Client: The target is a diguanylate cyclase from Pseudomonadota, possibly just one domain of it: MHTDKFADSNNFYSGHIVTDCKRKIYYCNDYIADLSCIAKNAIVNTSISQHISKASNIFLDSYVYPILITEFTVEEIQMTWIDKHGKKIPIVANIKLGPDSMTYWSIYVCINRDKLQNELLNTNEYLEKLSNDLTVLATTDSLTGLLNRRELKRQAEKAIYQASINQSSFALLFIDIDLFKKINDSFGHQMGDKVIITLAQRLKDMLRENDILARIGGEEFVLILTNIDPISSYKLAERLREKVSDSPINGISVTVSIGLAVCEDENLKDFDKLLQRADKALYEAKKSGRNRVFIAN

The starting design is a 75-residue minibinder: SRLEETAEQRKKVLRQARDLVFADLVPEKQFLAVAANTIQVMDQVEDAGDEKQFDELETLMRQLFEAYVAKKHAH

A model of the two together, with the target as the first chain:
Amino acid sequence: MHTDKFADSNNFYSGHIVTDCKRKIYYCNDYIADLSCIAKNAIVNTSISQHISKASNIFLDSYVYPILITEFTVEEIQMTWIDKHGKKIPIVANIKLGPDSMTYWSIYVCINRDKLQNELLNTNEYLEKLSNDLTVLATTDSLTGLLNRRELKRQAEKAIYQASINQSSFALLFIDIDLFKKINDSFGHQMGDKVIITLAQRLKDMLRENDILARIGGEEFVLILTNIDPISSYKLAERLREKVSDSPINGISVTVSIGLAVCEDENLKDFDKLLQRADKALYEAKKSGRNRVFIAN
Amino acid sequence: SRLEETAEQRKKVLRQARDLVFADLVPEKQFLAVAANTIQVMDQVEDAGDEKQFDELETLMRQLFEAYVAKKHAH
């Protein structure tokens, strides 16, 4: 006995579909037939995948079904329906996984496109900001805002590749604060941090647009100079050293030692070896009395 | 063209989001809005007949969605 006239899904302004776990359509109402521009008997026994765009099918595979298995419902899922003419029709769906292992779809055409587009723009701006913030955290030193060791290597390898294409020279400066432990011991670690921050800013202020500056250790900095010859790179290294030596940092007299490695040979394209050469030169600068630049062999 | 530049920018944003998605940092409502935008862009690329660009976006779309589901399940 079926006397409830309100149970007919065709009286509602929405599409109703029932599928199995292999996406075979067992039932659809008149709304779905009208949406598809074909009769219901041509829709039943077909796969729901035939009636939605390729991108919508990817969304089903990668998000919707995995969530349905664990949470049994998904709501406000936006997809694209395809009619018999290939016309793409934006829809919103609510999907339930029933105890019979069938999926129950409630669908309607999305008619407020401008509102959805505005919400999408706001979400894209949020995701761009989040991506930028996370990129900063992954690529920079938190104390100075300079590049970290990992990002230095990535950018240096890119610069080395471009230098080989352009047949241009580049140089690496390994910079270390002289007697930094004594600064911490005499003035405390907060003052040591201020010295690092101030030095970082001074070095950054002297850079050209394409130069690469990083803090790779406690008091260690690396600077890569692109498109620069050996004489100019040495003059710049000495200018950096002199500027630090001549101007106290936070009232403290500070000097740096610098190891300079220049890549003149187009066949030497190895960042790690260049860094090792500069590190050895830096060690020699420290042994020879500090506050000086040594050129790597 | 504008379509190529827009698709390239969306691809870059999707790669960054895939690499950095955190379940606690991206609420589901905002993720679903990104998914809807991604579907719309891919549908437009399909209509333009650019199968190579579609395949590249498909790879990124799958990676983004799978990463979000994995973080949601871990939470």

Where do they meet?

Consultant: The binder's second and third helices lie against a helical stretch of the target that presents Ala55, Ile58, Phe59, Tyr63 and Ile67. Polar target residues border this surface, including Ser53, Lys54 and Ser62, along with Thr80 and Lys88 on nearby strands. All structures and binding effects here are computed, and none has been checked by experiment.

Client: What does Asp43Thr do in the binder's second helix?

Consultant: Asp43 hydrogen-bonds to the target's Ser53 and Thr80, rests against Thr80 and Lys88, and has a backbone hydrogen bond with Lys88. The variant ranks lower than the start. Threonine only touches Lys88, and the binder shifts. Losing the hydrogen bonds is the likely cost, so the starting design stays.

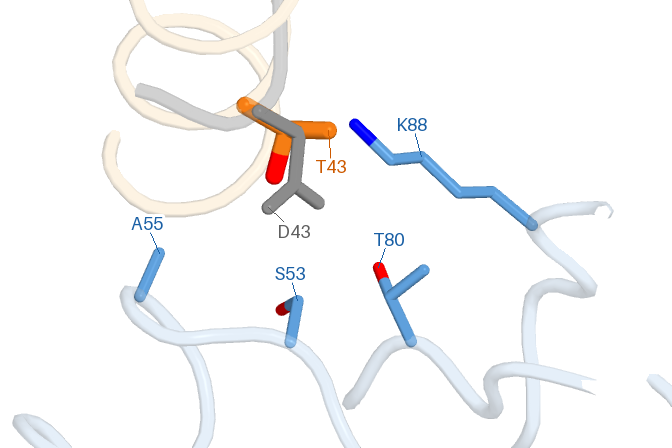
Asp43Thr near target Ser53, Ala55, Thr80 and Lys88, with the old side chain gray, the new one orange and target residues blue. The close-ups each come from a single predicted structure, whose polar contacts are dashed; the text counts only contacts that most of the models share.

Client: And Asp43Tyr?

Consultant: This replaces the same link to the target's Ser53, Thr80 and Lys88. By the model, the variant is far less likely to bind than the start. It has no reliable placement on the target, so its contacts cannot be read. A bulky ring probably cannot fit where the short carboxylate makes its hydrogen bonds.

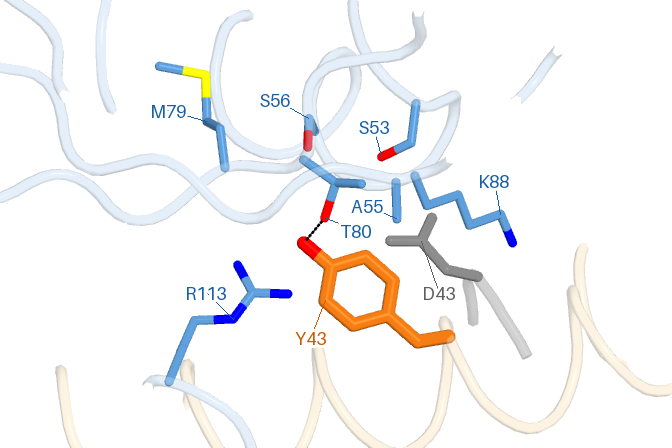
Asp43Tyr with nearby target residues, including Ser53, Thr80 and Lys88.

Client: How about Phe65Asn, in the third helix?

Consultant: Phe65 lies against the target's Phe59 and Ser62. The variant is a better predicted binder and becomes the best design so far. Asn65 hydrogen-bonds to Ser62 and touches both it and Tyr63, while a shift brings the binder's Phe54 onto target Ile58. A small amide seems to suit the serine hydroxyl better than a nonpolar ring does, though the shift may also contribute.

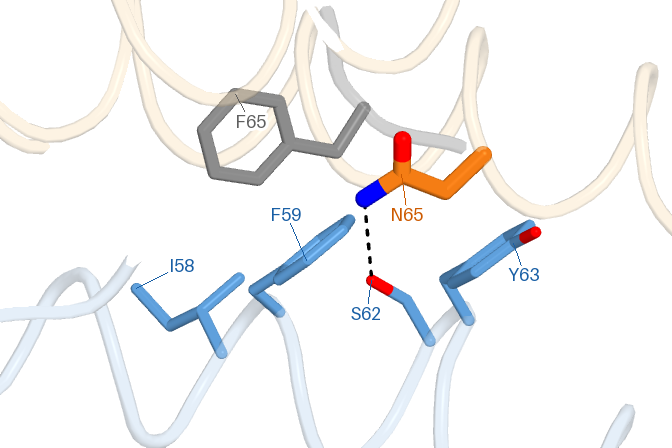
Phe65Asn beside target Ile58, Phe59, Ser62 and Tyr63.

Client: With Asn65 carried forward, what happens with Phe54Val?

Consultant: The binder's Phe54, also in the third helix, contacts the target's Lys54 and Ile58. Valine there makes a poorer predicted binder and is not kept. It reaches Lys54 but not Ile58, and the binder's Glu46 stops packing against Lys54. A new salt bridge from binder Glu58 to that lysine apparently cannot make up for the lost nonpolar contact.

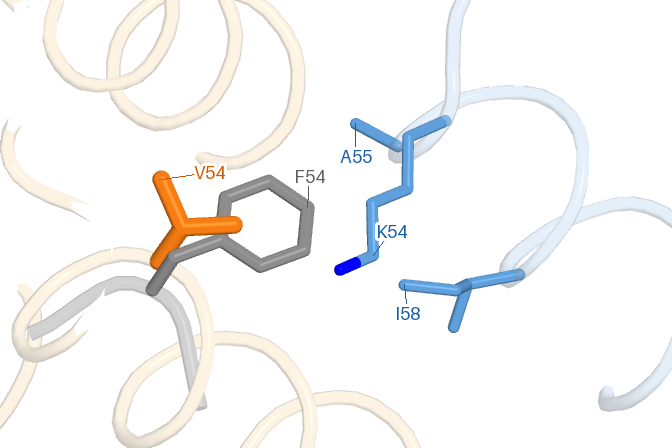
Phe54Val facing target Lys54, Ala55 and Ile58.

Client: What about Gln40Lys in the second helix?

Consultant: In the best design so far, Gln40 hydrogen-bonds to the target's Asp114. The variant ranks about the same, so glutamine stays. Lysine lies against Asp114 and forms a salt bridge with it. This probably trades one polar interaction for another of similar worth, since charged groups must give up water to pair.

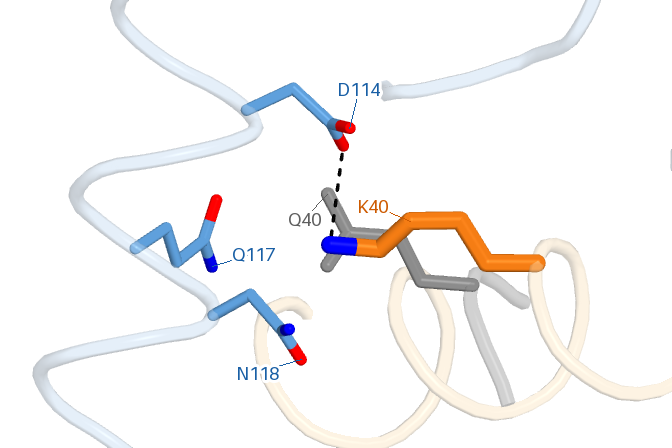
Gln40Lys near target Asp114, Gln117 and Asn118.

Client: How does Ala35Arg fare?

Consultant: Ala35, in the second helix, sits against the target's Phe59. This variant ranks far lower than the best design so far. Arginine still touches Phe59, but the binder moves: its Glu28 and Leu32 lose target Tyr63, and its Arg62 loses a salt bridge to target Asp61. A long, charged side chain likely crowds this nonpolar spot and disturbs the contacts around it.

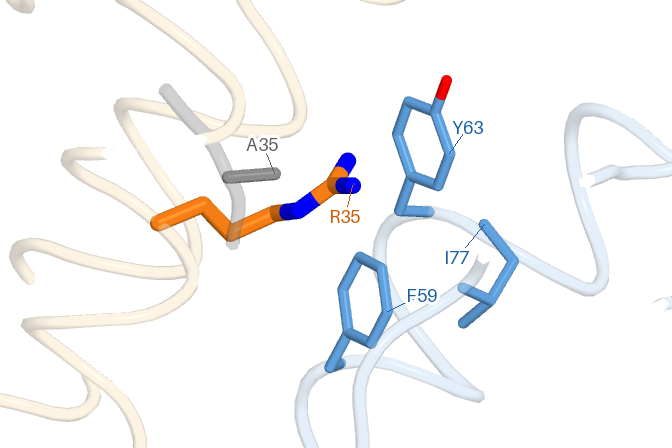
Ala35Arg among target Phe59, Tyr63 and Ile77.

Client: What does Arg2Glu do in the first helix?

Consultant: Arg2 has no lasting contact with the target. Predicted binding is essentially unchanged, and the mutation is left out. Glutamate finds no partner either, although the binder's Asp47 settles against target Lys88. The position seems too remote for its charge to matter much.

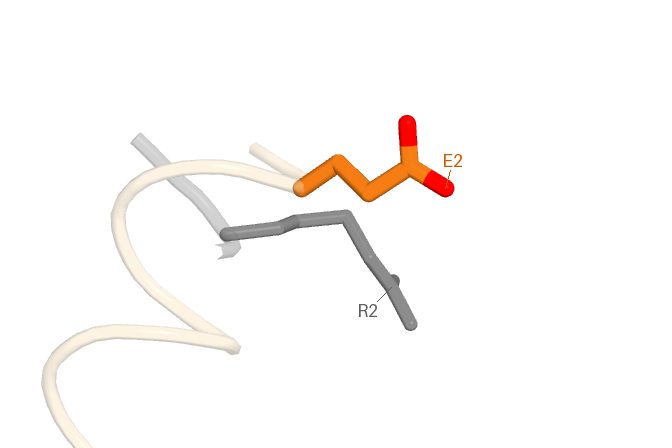
Arg2Glu, with the earlier binder superimposed on the new pose and no target residue near enough to show.

Client: And Asp43Leu?

Consultant: Asp43 still joins the target's Ser53, Thr80 and Lys88 in the best design so far. With leucine, the design is a far poorer predicted binder, and no dependable bound arrangement emerges. Leucine branches much as aspartate does, but its side chain cannot hydrogen-bond. Taken with threonine and tyrosine, this suggests that the site needs both the compact shape and the polar chemistry of aspartate.

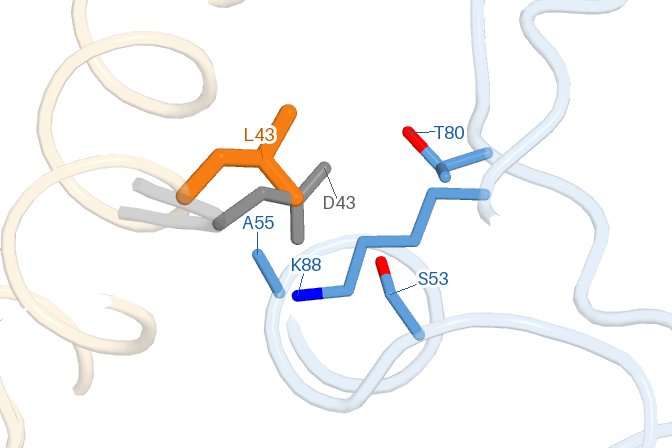
Asp43Leu superimposed on the earlier design's pose, near target Ser53, Ala55, Thr80 and Lys88.

Client: What happens with Arg62Leu in the third helix?

Consultant: Arg62 leans on the target's Ile58 and forms a salt bridge with Asp61. The model finds the variant about as likely to bind, so arginine remains. Leucine keeps the Ile58 contact without the salt bridge. Elsewhere, binder Lys12 and Asn65 gain contacts with target Asn122 and Phe59, respectively, while binder Val69 leaves target Pro66. Either the salt bridge is worth little or these changes offset its loss.

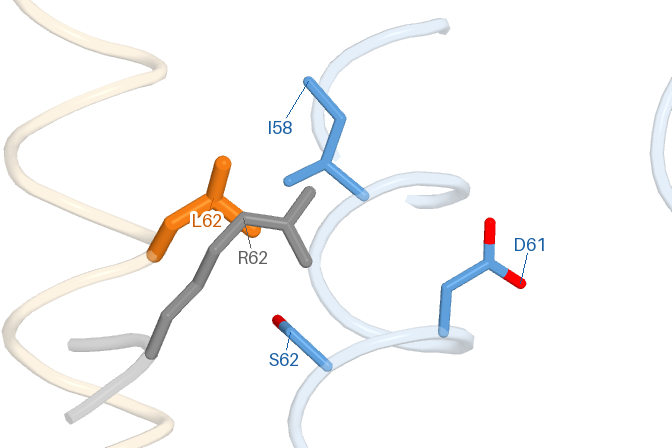
Arg62Leu beside target Ile58, Asp61 and Ser62.

Client: How about Gln9Met?

Consultant: Gln9, in the first helix, only grazes the target's Asn124. The ranking hardly moves, and the mutation is not adopted. Methionine makes no persistent contact, so its nonpolar side chain presumably has no target surface to cover.

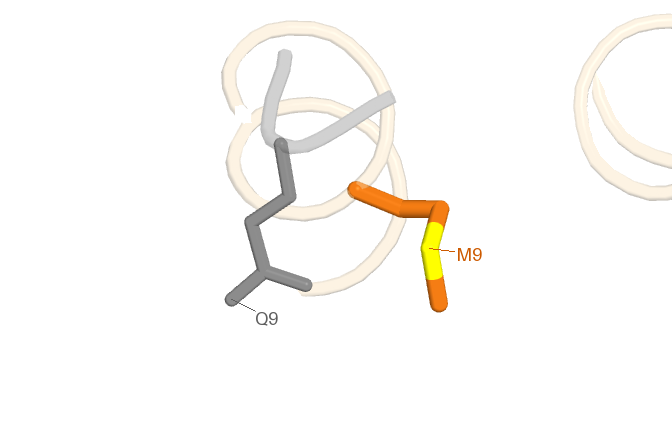
Gln9Met, with the earlier binder overlaid on the new pose and no target residue within drawing range.

Client: What does Phe54Leu do?

Consultant: It replaces the binder ring that spans target Lys54 and Ile58. The variant is less likely to bind, by the model, so phenylalanine stays. Leucine merely brushes Lys54 and misses Ile58. As with valine, binder Glu58 gains a salt bridge to Lys54 while binder Glu46 loses its packing there. Being nonpolar appears insufficient, and the ring's reach and breadth probably matter.

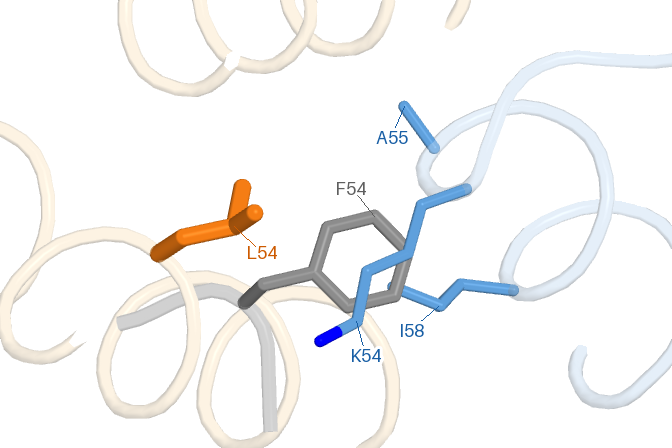
Phe54Leu facing target Lys54, Ala55 and Ile58.

Client: And Tyr68Phe, in the third helix?

Consultant: Tyr68 rests against the target's Tyr63. The variant ranks higher, and Phe68 joins Asn65 in the best design so far. The ring still meets Tyr63, while the shifted binder loses Glu46's packing against target Lys54 and Arg62's salt bridge to target Asp61. These contacts do not explain the gain. One possibility is that the hydroxyl is costly to bury without a partner.

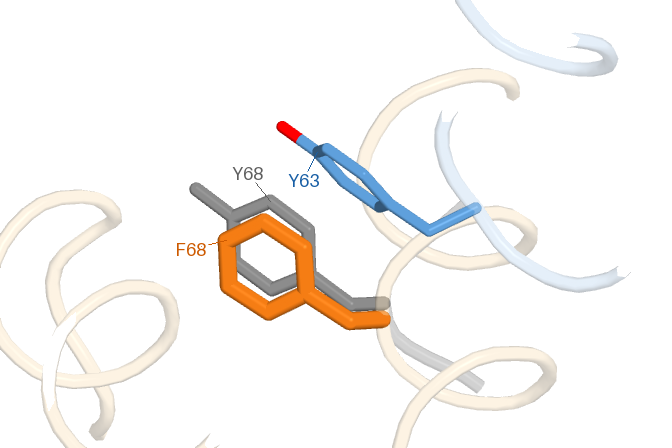
Tyr68Phe next to target Tyr63.

Client: On that design, how does His73Tyr fare?

Consultant: His73, near the end of the third helix, touches and hydrogen-bonds to the target's Thr70. The variant is a comparable predicted binder, so histidine is retained. Tyrosine contacts target Ile67, Thr70 and Glu71, and the hydrogen bond moves to Glu71. At the rim of the site, the wider contact may simply balance the loss of the original bond.

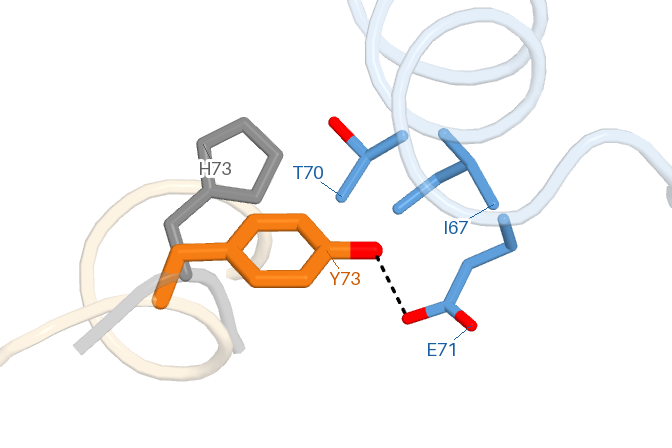
His73Tyr near target Ile67, Thr70 and Glu71, with the earlier binder overlaid on the new pose.

Client: What about Gln40Asn?

Consultant: In the best design so far, Gln40 no longer has a consistent target partner. The variant ranks about level and is not kept. Asparagine hydrogen-bonds to the target's Arg113. As with lysine here, a new polar contact seems to add little, perhaps because water competes for it.

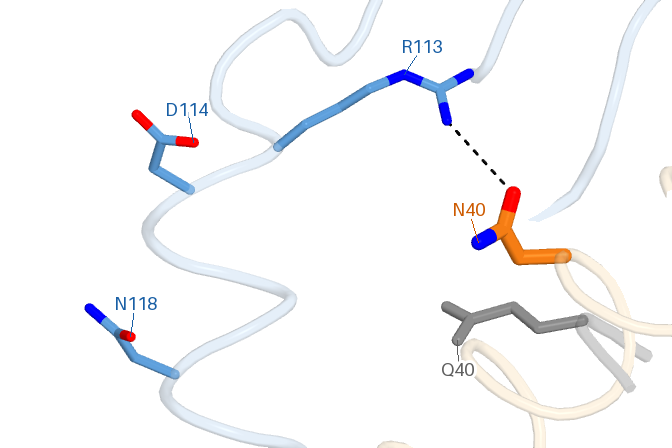
Gln40Asn near target Arg113, Asp114 and Asn118.

Client: Which design is best overall?

Consultant: The one carrying Phe65Asn and Tyr68Phe, a far better predicted binder than the start, with a confidently modeled interface: SRLEETAEQRKKVLRQARDLVFADLVPEKQFLAVAANTIQVMDQVEDAGDEKQFDELETLMRQLNEAFVAKKHAH

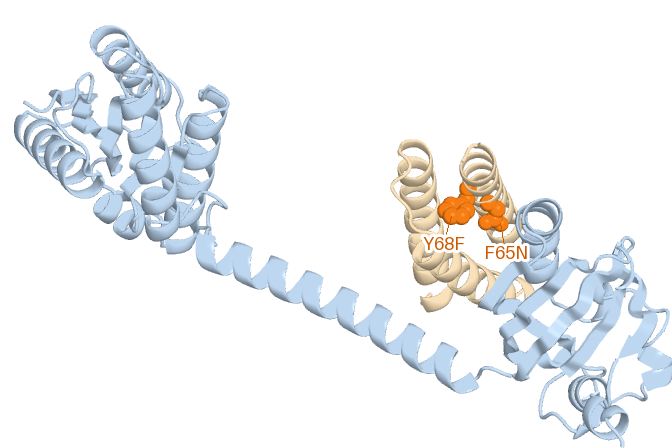
The final complex, with the target pale blue, the binder pale orange and the side chains from Phe65Asn and Tyr68Phe as orange spheres.

Client: So what does this target want from a binder?

Consultant: The predictions favor two helices covering its nonpolar patch, with well-placed polar groups alongside. On the binder's second helix, they favor aspartate at 43, to engage target Ser53, Thr80 and Lys88, and a small residue at 35 against Phe59. On the third, they favor phenylalanine at 54 across target Lys54 and Ile58, asparagine at 65 for Ser62, and phenylalanine over tyrosine at 68 against Tyr63. The binder's Phe31, Leu32, Ile39, Met42, Met61 and Val69 add nonpolar contact, though no variant tests them.

The mutations at binder positions 2, 9, 40, 62 and 73 make little predicted difference, even when they add a polar bond. What the predictions disfavor is replacing Asp43, putting a long, charged side chain at 35, or shrinking Phe54 to an aliphatic residue.